Interviewer: Which surface of the target does this binder cover, and what are the two partners?

The target is a cadmium resistance regulatory protein from Bacillota: MDVLDKADITCDQTLVETDKVIKVSDFLDKPNIKKYFYALSKISDEKKLKIVFSLIAQESLCVCDIAYILDCSIATASHHLRKLYDENILGREKRGKMAYYFIKDDDLKELFAQLNK

The binder is an antibody Fv, which starts as: VH: DVQLQESGPSLVKPSQTLSLTCSVTGDSVALDDWSWIRKFPGNRLEYMGYVLIDGTTGYNPSLKSRISITRDTSKNQYYLDLNSVTTEDTATYYCANDFLDYWGQGTLVTVSA VL: DIVLTQSPATLSVTPGNSVSLSCRASQSIKIDLHWYQQKSHESPRLLIKYKNRLQSGIPSRFSGSGSGTDFTLSINSVETEDFGMYFCQQDYNGKPTFGGGTKLEIK

Predicted complex (target, then binder):
Amino acid sequence: MDVLDKADITCDQTLVETDKVIKVSDFLDKPNIKKYFYALSKISDEKKLKIVFSLIAQESLCVCDIAYILDCSIATASHHLRKLYDENILGREKRGKMAYYFIKDDDLKELFAQLNK
Amino acid sequence: DVQLQESGPSLVKPSQTLSLTCSVTGDSVALDDWSWIRKFPGNRLEYMGYVLIDGTTGYNPSLKSRISITRDTSKNQYYLDLNSVTTEDTATYYCANDFLDYWGQGTLVTVSA
Amino acid sequence: DIVLTQSPATLSVTPGNSVSLSCRASQSIKIDLHWYQQKSHESPRLLIKYKNRLQSGIPSRFSGSGSGTDFTLSINSVETEDFGMYFCQQDYNGKPTFGGGTKLEIK
Repeated sequence: MDVLDKADITCDQTLVETDKVIKVSDFLDKPNIKKYFYALSKISDEKKLKIVFSLIAQESLCVCDIAYILDCSIATASHHLRKLYDENILGREKRGKMAYYFIKDDDLKELFAQLNK
Repeated sequence: DVQLQESGPSLVKPSQTLSLTCSVTGDSVALDDWSWIRKFPGNRLEYMGYVLIDGTTGYNPSLKSRISITRDTSKNQYYLDLNSVTTEDTATYYCANDFLDYWGQGTLVTVSA
Repeated sequence: DIVLTQSPATLSVTPGNSVSLSCRASQSIKIDLHWYQQKSHESPRLLIKYKNRLQSGIPSRFSGSGSGTDFTLSINSVETEDFGMYFCQQDYNGKPTFGGGTKLEIK
């Protein structure tokens, strides 16, 4: 079974370069690439991106700071933060009565570290 | 300082509903995530579930059809209801924030006929 | 569910000596391992978050190490107030579970 038989689209007008498709498929299957793709897909929404970029700029932020940055309610900020926490992007801790969040995924930290330069 | 205090019955009969209250001081129930944890005889701890700032709840699958966690932000309290209890639900019940860094003292609930 | 196995179940130690408590996860939880102390008739007390982040007010004789599946809580020069139960807890993907505990008792 060749690559054309696995596609949703059969193209008799398009020449598929099978060697390139195999190379790309192999690249996408690499564990590090899968990890980055998965992590980036979880933060593709504008509010989640703002949260992650804010935490690149400041190592940790409280939920109130994040709500103010996003110009939204604490409930809305908490919703996005919970999603990022559930997906292992963020860690969280209490400092006094304030909830603080930080990026715990080291690969994301490394990937984005150059932005502070 | 944040303080959490469990209250409710210490004895519940099988098949009844166990209902507990957590009273919170030093923090706003409306502005944090809250959870219930229990410790069985023999020191085994089980996370039961949470209620989030936006009112969303999540429950341990082992309890999913029997558990309800609710809150009353005007009283600064949140609640545990566990339906259809058996003697195997005998445990010390703790309320805590969902970060699990502030815990109540715990209340022992015995389920027996 | 992610199972946390703590060993030993009981550890007897003379004050002044150092100890290590083990927690093993049934699958990788990366850094999402936290340590609690619980003394008799008290609520659990958070000691360490995310394998090695010592919490405010916790003595520096406590430390944590490990990653993935194998984690260790170390107490350098045990003091009399350190006796009690120690639990590990994980929250990988937001689904908390606890270890069975290690009882630290006076020898």

Designer: It covers a helix carrying target Ile74, Ser78 and Arg82, a loop at Asp86's far side containing Asn88, and strands carrying Arg92, Lys94 and Phe102. Much of this surface is positively charged. HC and LC mark the binder's heavy and light chains, each numbered sequentially. Every structure and every effect on binding here is a computed judgment of a modelled interface, with nothing measured.

Interviewer: What happens with HC p.Asp98Tyr, in CDR-H3?

Designer: It is predicted to be severely damaging. The aspartate forms salt bridges with target Arg82 and Arg92, plus a backbone hydrogen bond to Arg92. With tyrosine, no reliable binding arrangement emerges. A bulky neutral ring probably cannot substitute for a small acid between two arginines. The starting sequence remains the working design.

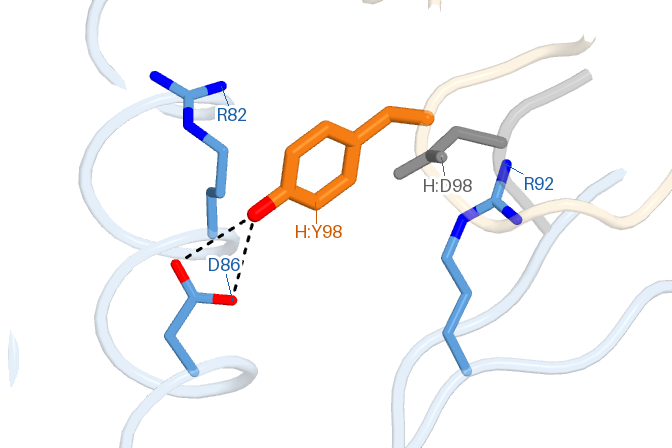
HC p.Asp98Tyr beside target Arg82, Asp86 and Arg92, with the old side chain gray, the new one orange and target residues blue. Throughout, dashed lines are the polar contacts of just the one model drawn; a bond that most other predictions lack is treated as absent in the text.

Interviewer: What about HC p.Tyr50Gln with LC p.Asn93His?

Designer: The pair is predicted to be damaging and is dropped. In CDR-H2, glutamine hydrogen-bonds to target Arg82 where tyrosine rests against it. In CDR-L3, histidine loses asparagine's hydrogen bonds to target Asn88. HC Asp33 also switches its salt bridge from target Arg92 to Arg82. Either replacement could be responsible.

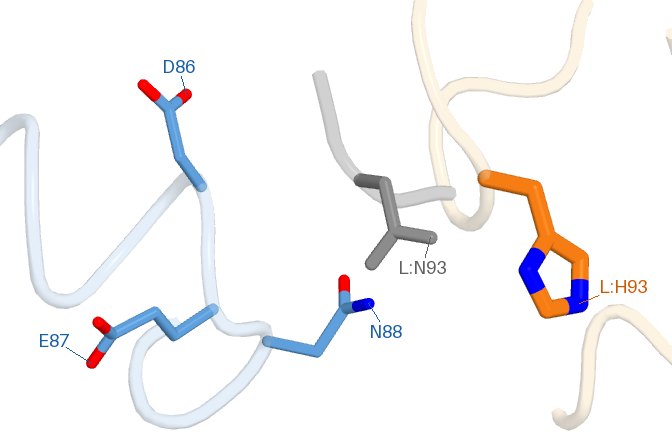
LC p.Asn93His with target Asp86, Glu87 and Asn88.

Interviewer: How does HC p.Asp32Ile fare alongside LC p.Tyr92Leu?

Designer: This step is predicted to be tolerated, with no real change, so the working design stays. CDR-H1 loses a salt bridge to target Lys94, and the isoleucine finds no steady partner. In CDR-L3, leucine lies against target Asn88 as tyrosine does. That salt bridge appears dispensable, at least in this pairing.

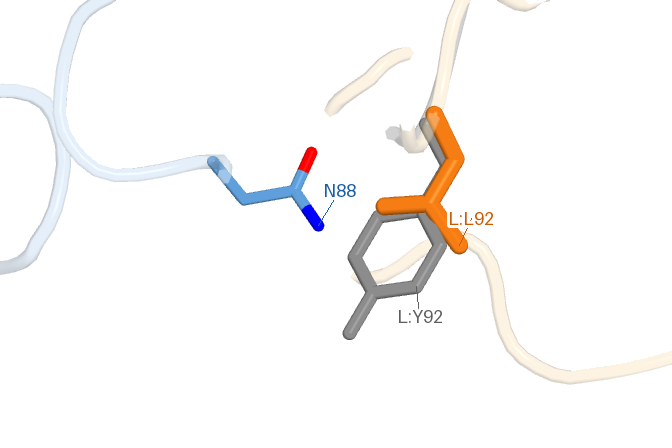
LC p.Tyr92Leu next to target Asn88.

Interviewer: And HC p.Leu31Asn together with HC p.Asp32Ile and LC p.Tyr92Leu?

Designer: These are also predicted to be tolerated, with no gain to carry forward. HC position 31 gives up its contact with target Ile74, HC Ile32 now leans on target Lys94, and LC Leu92 still meets target Asn88. Since only the asparagine distinguishes this from the previous step, HC Leu31 seems to contribute little.

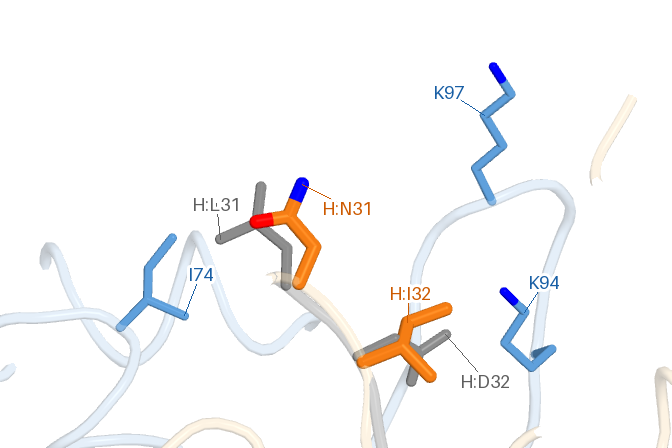
HC p.Asp32Ile and HC p.Leu31Asn with target Ile74, Lys94 and Lys97.

Interviewer: What does HC p.Ile53Asn do in CDR-H2?

Designer: It is predicted to be damaging, so isoleucine stays. Isoleucine sits against target Ile74, Ala75 and Ser78, whereas asparagine offers only a hydrogen bond to Ser78. The salt bridge from HC Asp33 to target Arg92 goes too. This patch of helix apparently prefers nonpolar cover to a polar bond that must compete with water.

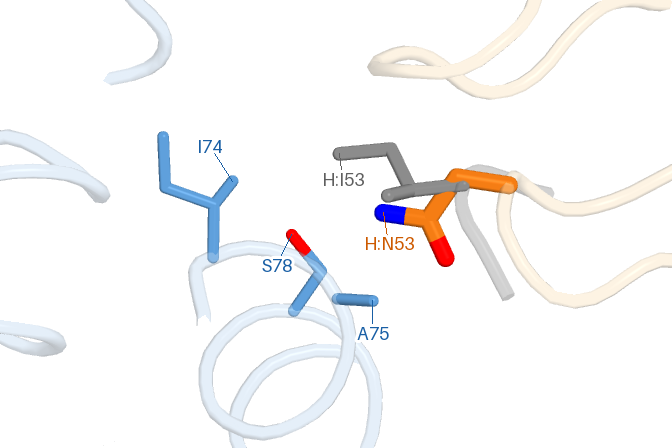
HC p.Ile53Asn with target Ile74, Ala75 and Ser78.

Interviewer: Suppose HC p.Ile53His comes with LC p.Asp32Gln and LC p.Asn93His?

Designer: That combination is predicted to be severely damaging and is discarded. The original residues respectively cover the target helix, pair with target Lys104 and hydrogen-bond to target Asn88. The variant cannot be placed with confidence, so its contacts are unknown and the blame cannot be divided.

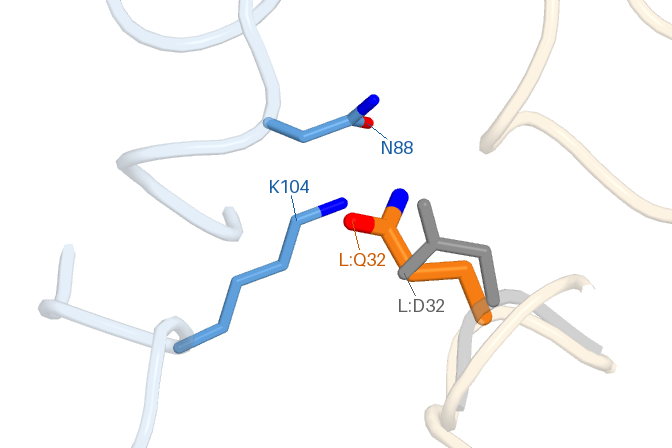
LC p.Asp32Gln, laid onto the earlier design's pose, with target Asn88 and Lys104.

Interviewer: What comes of HC p.Tyr50Phe, HC p.Phe99Tyr and LC p.Arg53Gln?

Designer: Together they are predicted to be highly damaging, and none is adopted. In the working design, HC Tyr50 rests on target Arg82, HC Phe99 lies across target Arg92, Glu93, Lys94 and Ala99, and LC Arg53 pairs with target Glu93 while touching Phe102. The step removes a hydroxyl, adds another and deletes a charge. Without a dependable structure, which of those matters is unclear.

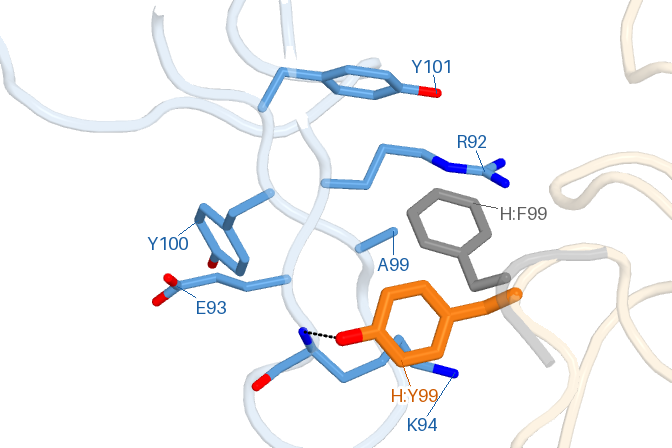
HC p.Phe99Tyr with target residues including Arg92, Lys94 and Tyr101.

Interviewer: How about LC p.Tyr50Asn, in CDR-L2?

Designer: By itself, it is predicted to be severely damaging, so tyrosine is retained. Its ring covers target Gly91 and Phe102, and it hydrogen-bonds to the backbone of target Arg92. The variant has no trustworthy placement. Asparagine is probably too short and polar to do both jobs.

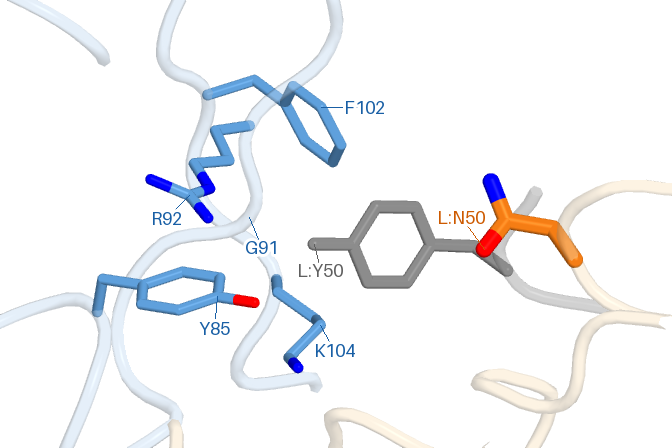
LC p.Tyr50Asn with target residues including Gly91, Arg92 and Phe102.

Interviewer: What is the effect of HC p.Tyr50Leu with LC p.Ile31Val?

Designer: This step is predicted to be damaging and is set aside. Leucine only grazes target Arg82, and HC Leu52 loses its hold on that arginine as well. In CDR-L1, valine gives up a marginal contact with target Lys104. The lost packing around Arg82 looks the likelier cause, though the replacements are not separated.

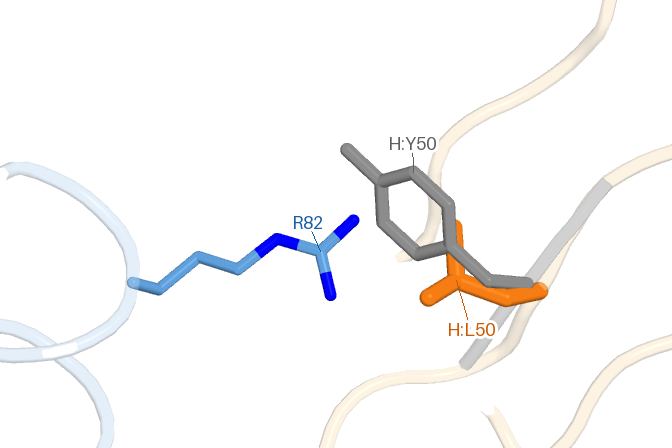
HC p.Tyr50Leu beside target Arg82.

Interviewer: And HC p.Gly26Leu with HC p.Leu31Glu, both in CDR-H1?

Designer: They are predicted to be tolerated, about level with the working design, which stands. HC Leu26 makes a backbone hydrogen bond to target Lys97, which glycine only brushes. HC Glu31 loses the contact with target Ile74, and HC Asp27 loses its salt bridge to target Lys94. These changes may cancel, or may all be minor.

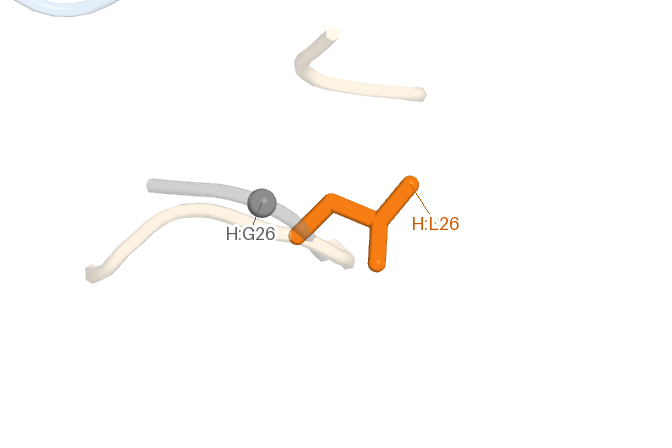
HC p.Gly26Leu, with no target residue close enough to be drawn.

Interviewer: What about HC p.Gly26Glu alone?

Designer: It is predicted to be tolerated but neutral, and is not kept. Like glycine, glutamate hardly reaches target Lys97, and elsewhere HC Asp101 slips off target Lys94. Putting an acid near a lysine does not guarantee a salt bridge.

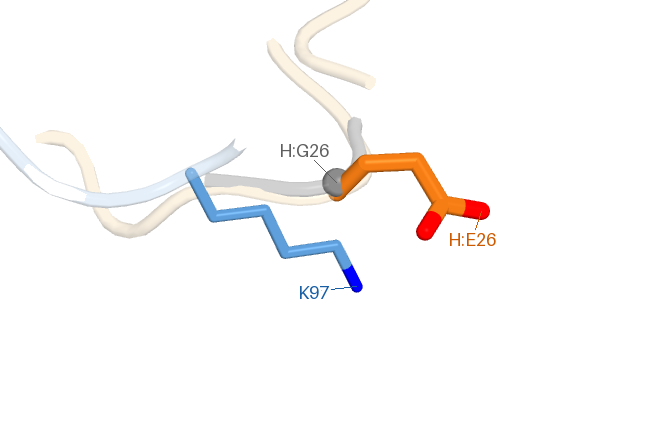
HC p.Gly26Glu near target Lys97.

Interviewer: What comes of HC p.Leu52Ile, HC p.Phe99Tyr and LC p.Asp32Ser?

Designer: The set is predicted to be advantageous, and all three enter the working design. HC Ile52 still lies against target Arg82. HC Tyr99 keeps the ring's contacts and adds a hydrogen bond to target Tyr101. LC Ser32 hydrogen-bonds to target Lys104 in place of the salt bridge. No single replacement can take the credit, but the same HC tyrosine appears in an earlier, highly damaging set, so its companions evidently matter.

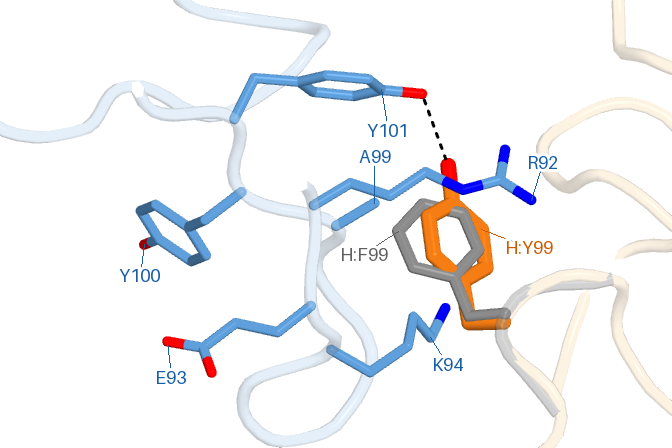
HC p.Phe99Tyr among target residues including Arg92, Ala99 and Tyr101.

Interviewer: From there, how do HC p.Tyr102Glu and LC p.Tyr92Trp fare?

Designer: They are predicted to be advantageous as a pair, and both are carried forward. The contacts do not explain why. In CDR-H3, glutamate loses tyrosine's hydrogen bond to the backbone of target Gly96. Tryptophan stays against target Asn88 but loses a backbone hydrogen bond there. Extra negative charge might suit this basic surface, but that is conjecture.

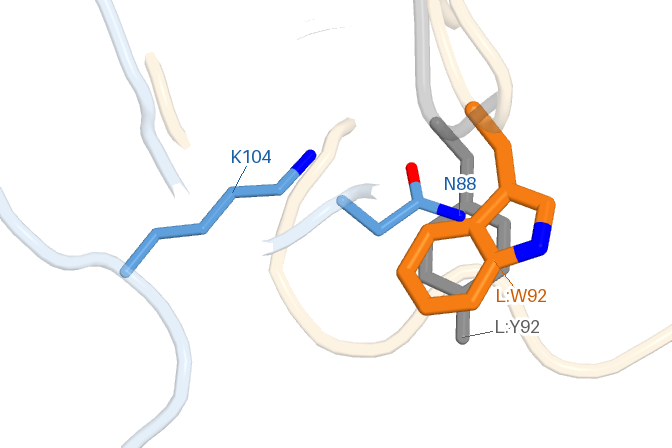
LC p.Tyr92Trp with target Asn88 and Lys104.

Interviewer: What happens with HC p.Asp32Leu?

Designer: This replacement is predicted to be advantageous and joins the working design. The salt bridge to target Lys94 gives way to packing against Lys94 and Met98, and HC Ile53 reaches target Val63. Hydrogen bonds from HC Asp54 to target His79 and from HC Tyr99 to target Tyr101 are lost. Lysine has a long hydrocarbon stem, and leucine plausibly fits the nonpolar patch it forms with methionine. Isoleucine here is merely tolerated in earlier combinations, so shape or context probably counts too.

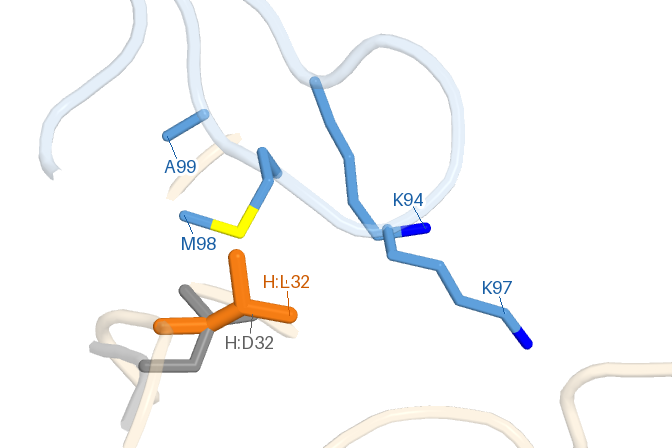
HC p.Asp32Leu with target Lys94, Lys97, Met98 and Ala99.

Interviewer: And HC p.Asp98Phe with HC p.Tyr99Met and LC p.Tyr50Phe?

Designer: That step is predicted to be severely damaging, and the working design is unchanged. It removes the acid between target Arg82 and Arg92, the ring over the target strands, and the hydroxyl that presumably bonds to the Arg92 backbone. No credible complex results. Losing HC Asp98 may be enough, given the tyrosine result there, but all three could contribute.

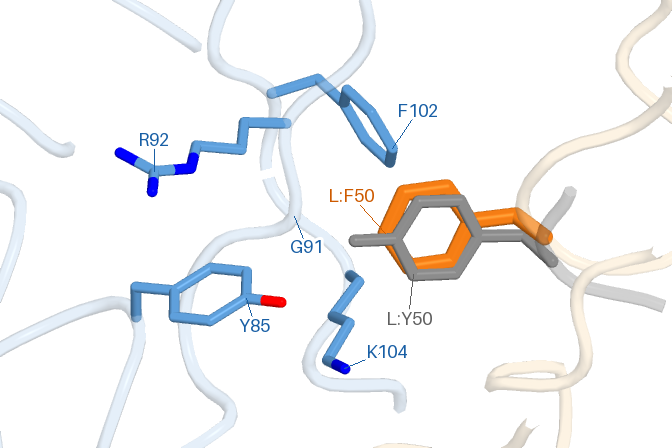
LC p.Tyr50Phe with target residues including Gly91, Arg92 and Phe102.

Interviewer: What does HC p.Leu32Pro do?

Designer: Proline is predicted to be highly damaging, so leucine stays. The residue leaves target Lys94 and Met98 for Val63 and Ser78. HC Gly26 loses its backbone hydrogen bond to target Lys97, and HC Asp27 its salt bridge to target Lys94. Proline restricts the backbone and lacks an amide hydrogen, so it probably reshapes CDR-H1 in a way that aspartate, isoleucine and leucine do not.

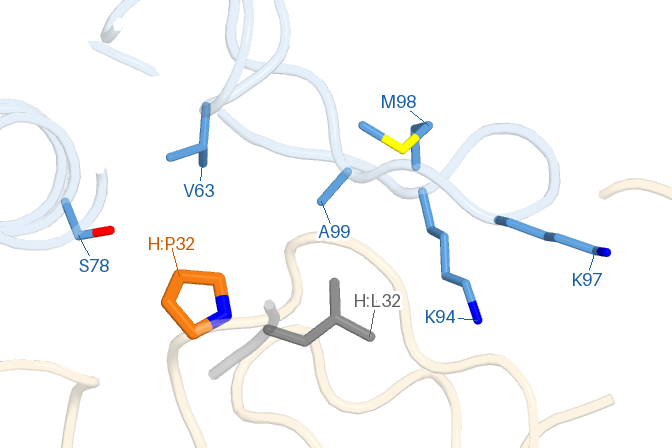
HC p.Leu32Pro with target residues including Val63, Ser78, Lys94 and Met98.

Interviewer: Which design comes out best overall?

Designer: The one carrying HC p.Asp32Leu, p.Leu52Ile, p.Phe99Tyr and p.Tyr102Glu, with LC p.Asp32Ser and p.Tyr92Trp. Its predicted binding is far better than that of the start, and its interface is modelled with confidence.

Its sequence is: VH: DVQLQESGPSLVKPSQTLSLTCSVTGDSVALLDWSWIRKFPGNRLEYMGYVIIDGTTGYNPSLKSRISITRDTSKNQYYLDLNSVTTEDTATYYCANDYLDEWGQGTLVTVSA VL: DIVLTQSPATLSVTPGNSVSLSCRASQSIKISLHWYQQKSHESPRLLIKYKNRLQSGIPSRFSGSGSGTDFTLSINSVETEDFGMYFCQQDWNGKPTFGGGTKLEIK

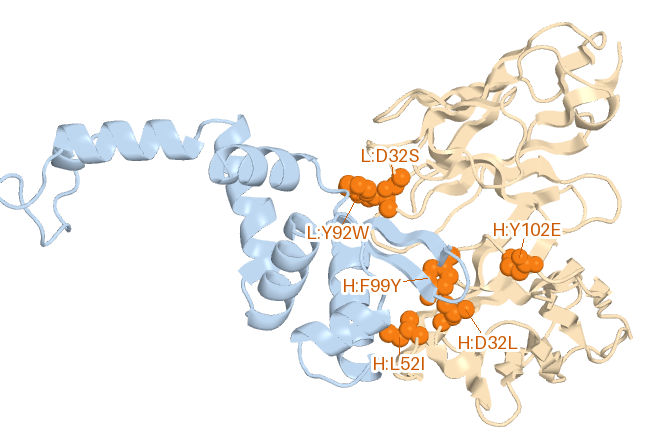
The whole final complex, with the target pale blue, the binder pale orange and side chains that differ from the start as orange spheres.

Interviewer: So what does this target want from a binder?

Designer: The predictions favor a small acid at HC 98 between target Arg82 and Arg92, and tyrosine at LC 50 against target Gly91, Phe102 and the Arg92 backbone. They favor nonpolar side chains at two sites: isoleucine at HC 53 on the helix, and leucine at HC 32 against target Lys94 and Met98. Single replacements support each of these.

On the weaker evidence of combined replacements, they favor tyrosine at HC 50 on target Arg82, an aromatic ring at HC 99 over the strands, and asparagine at LC 93 for target Asn88. HC 26, HC 31 and LC 92 appear more forgiving. The predictions argue against a bulky neutral residue at HC 98, a small polar one at HC 53 or LC 50, and proline at HC 32.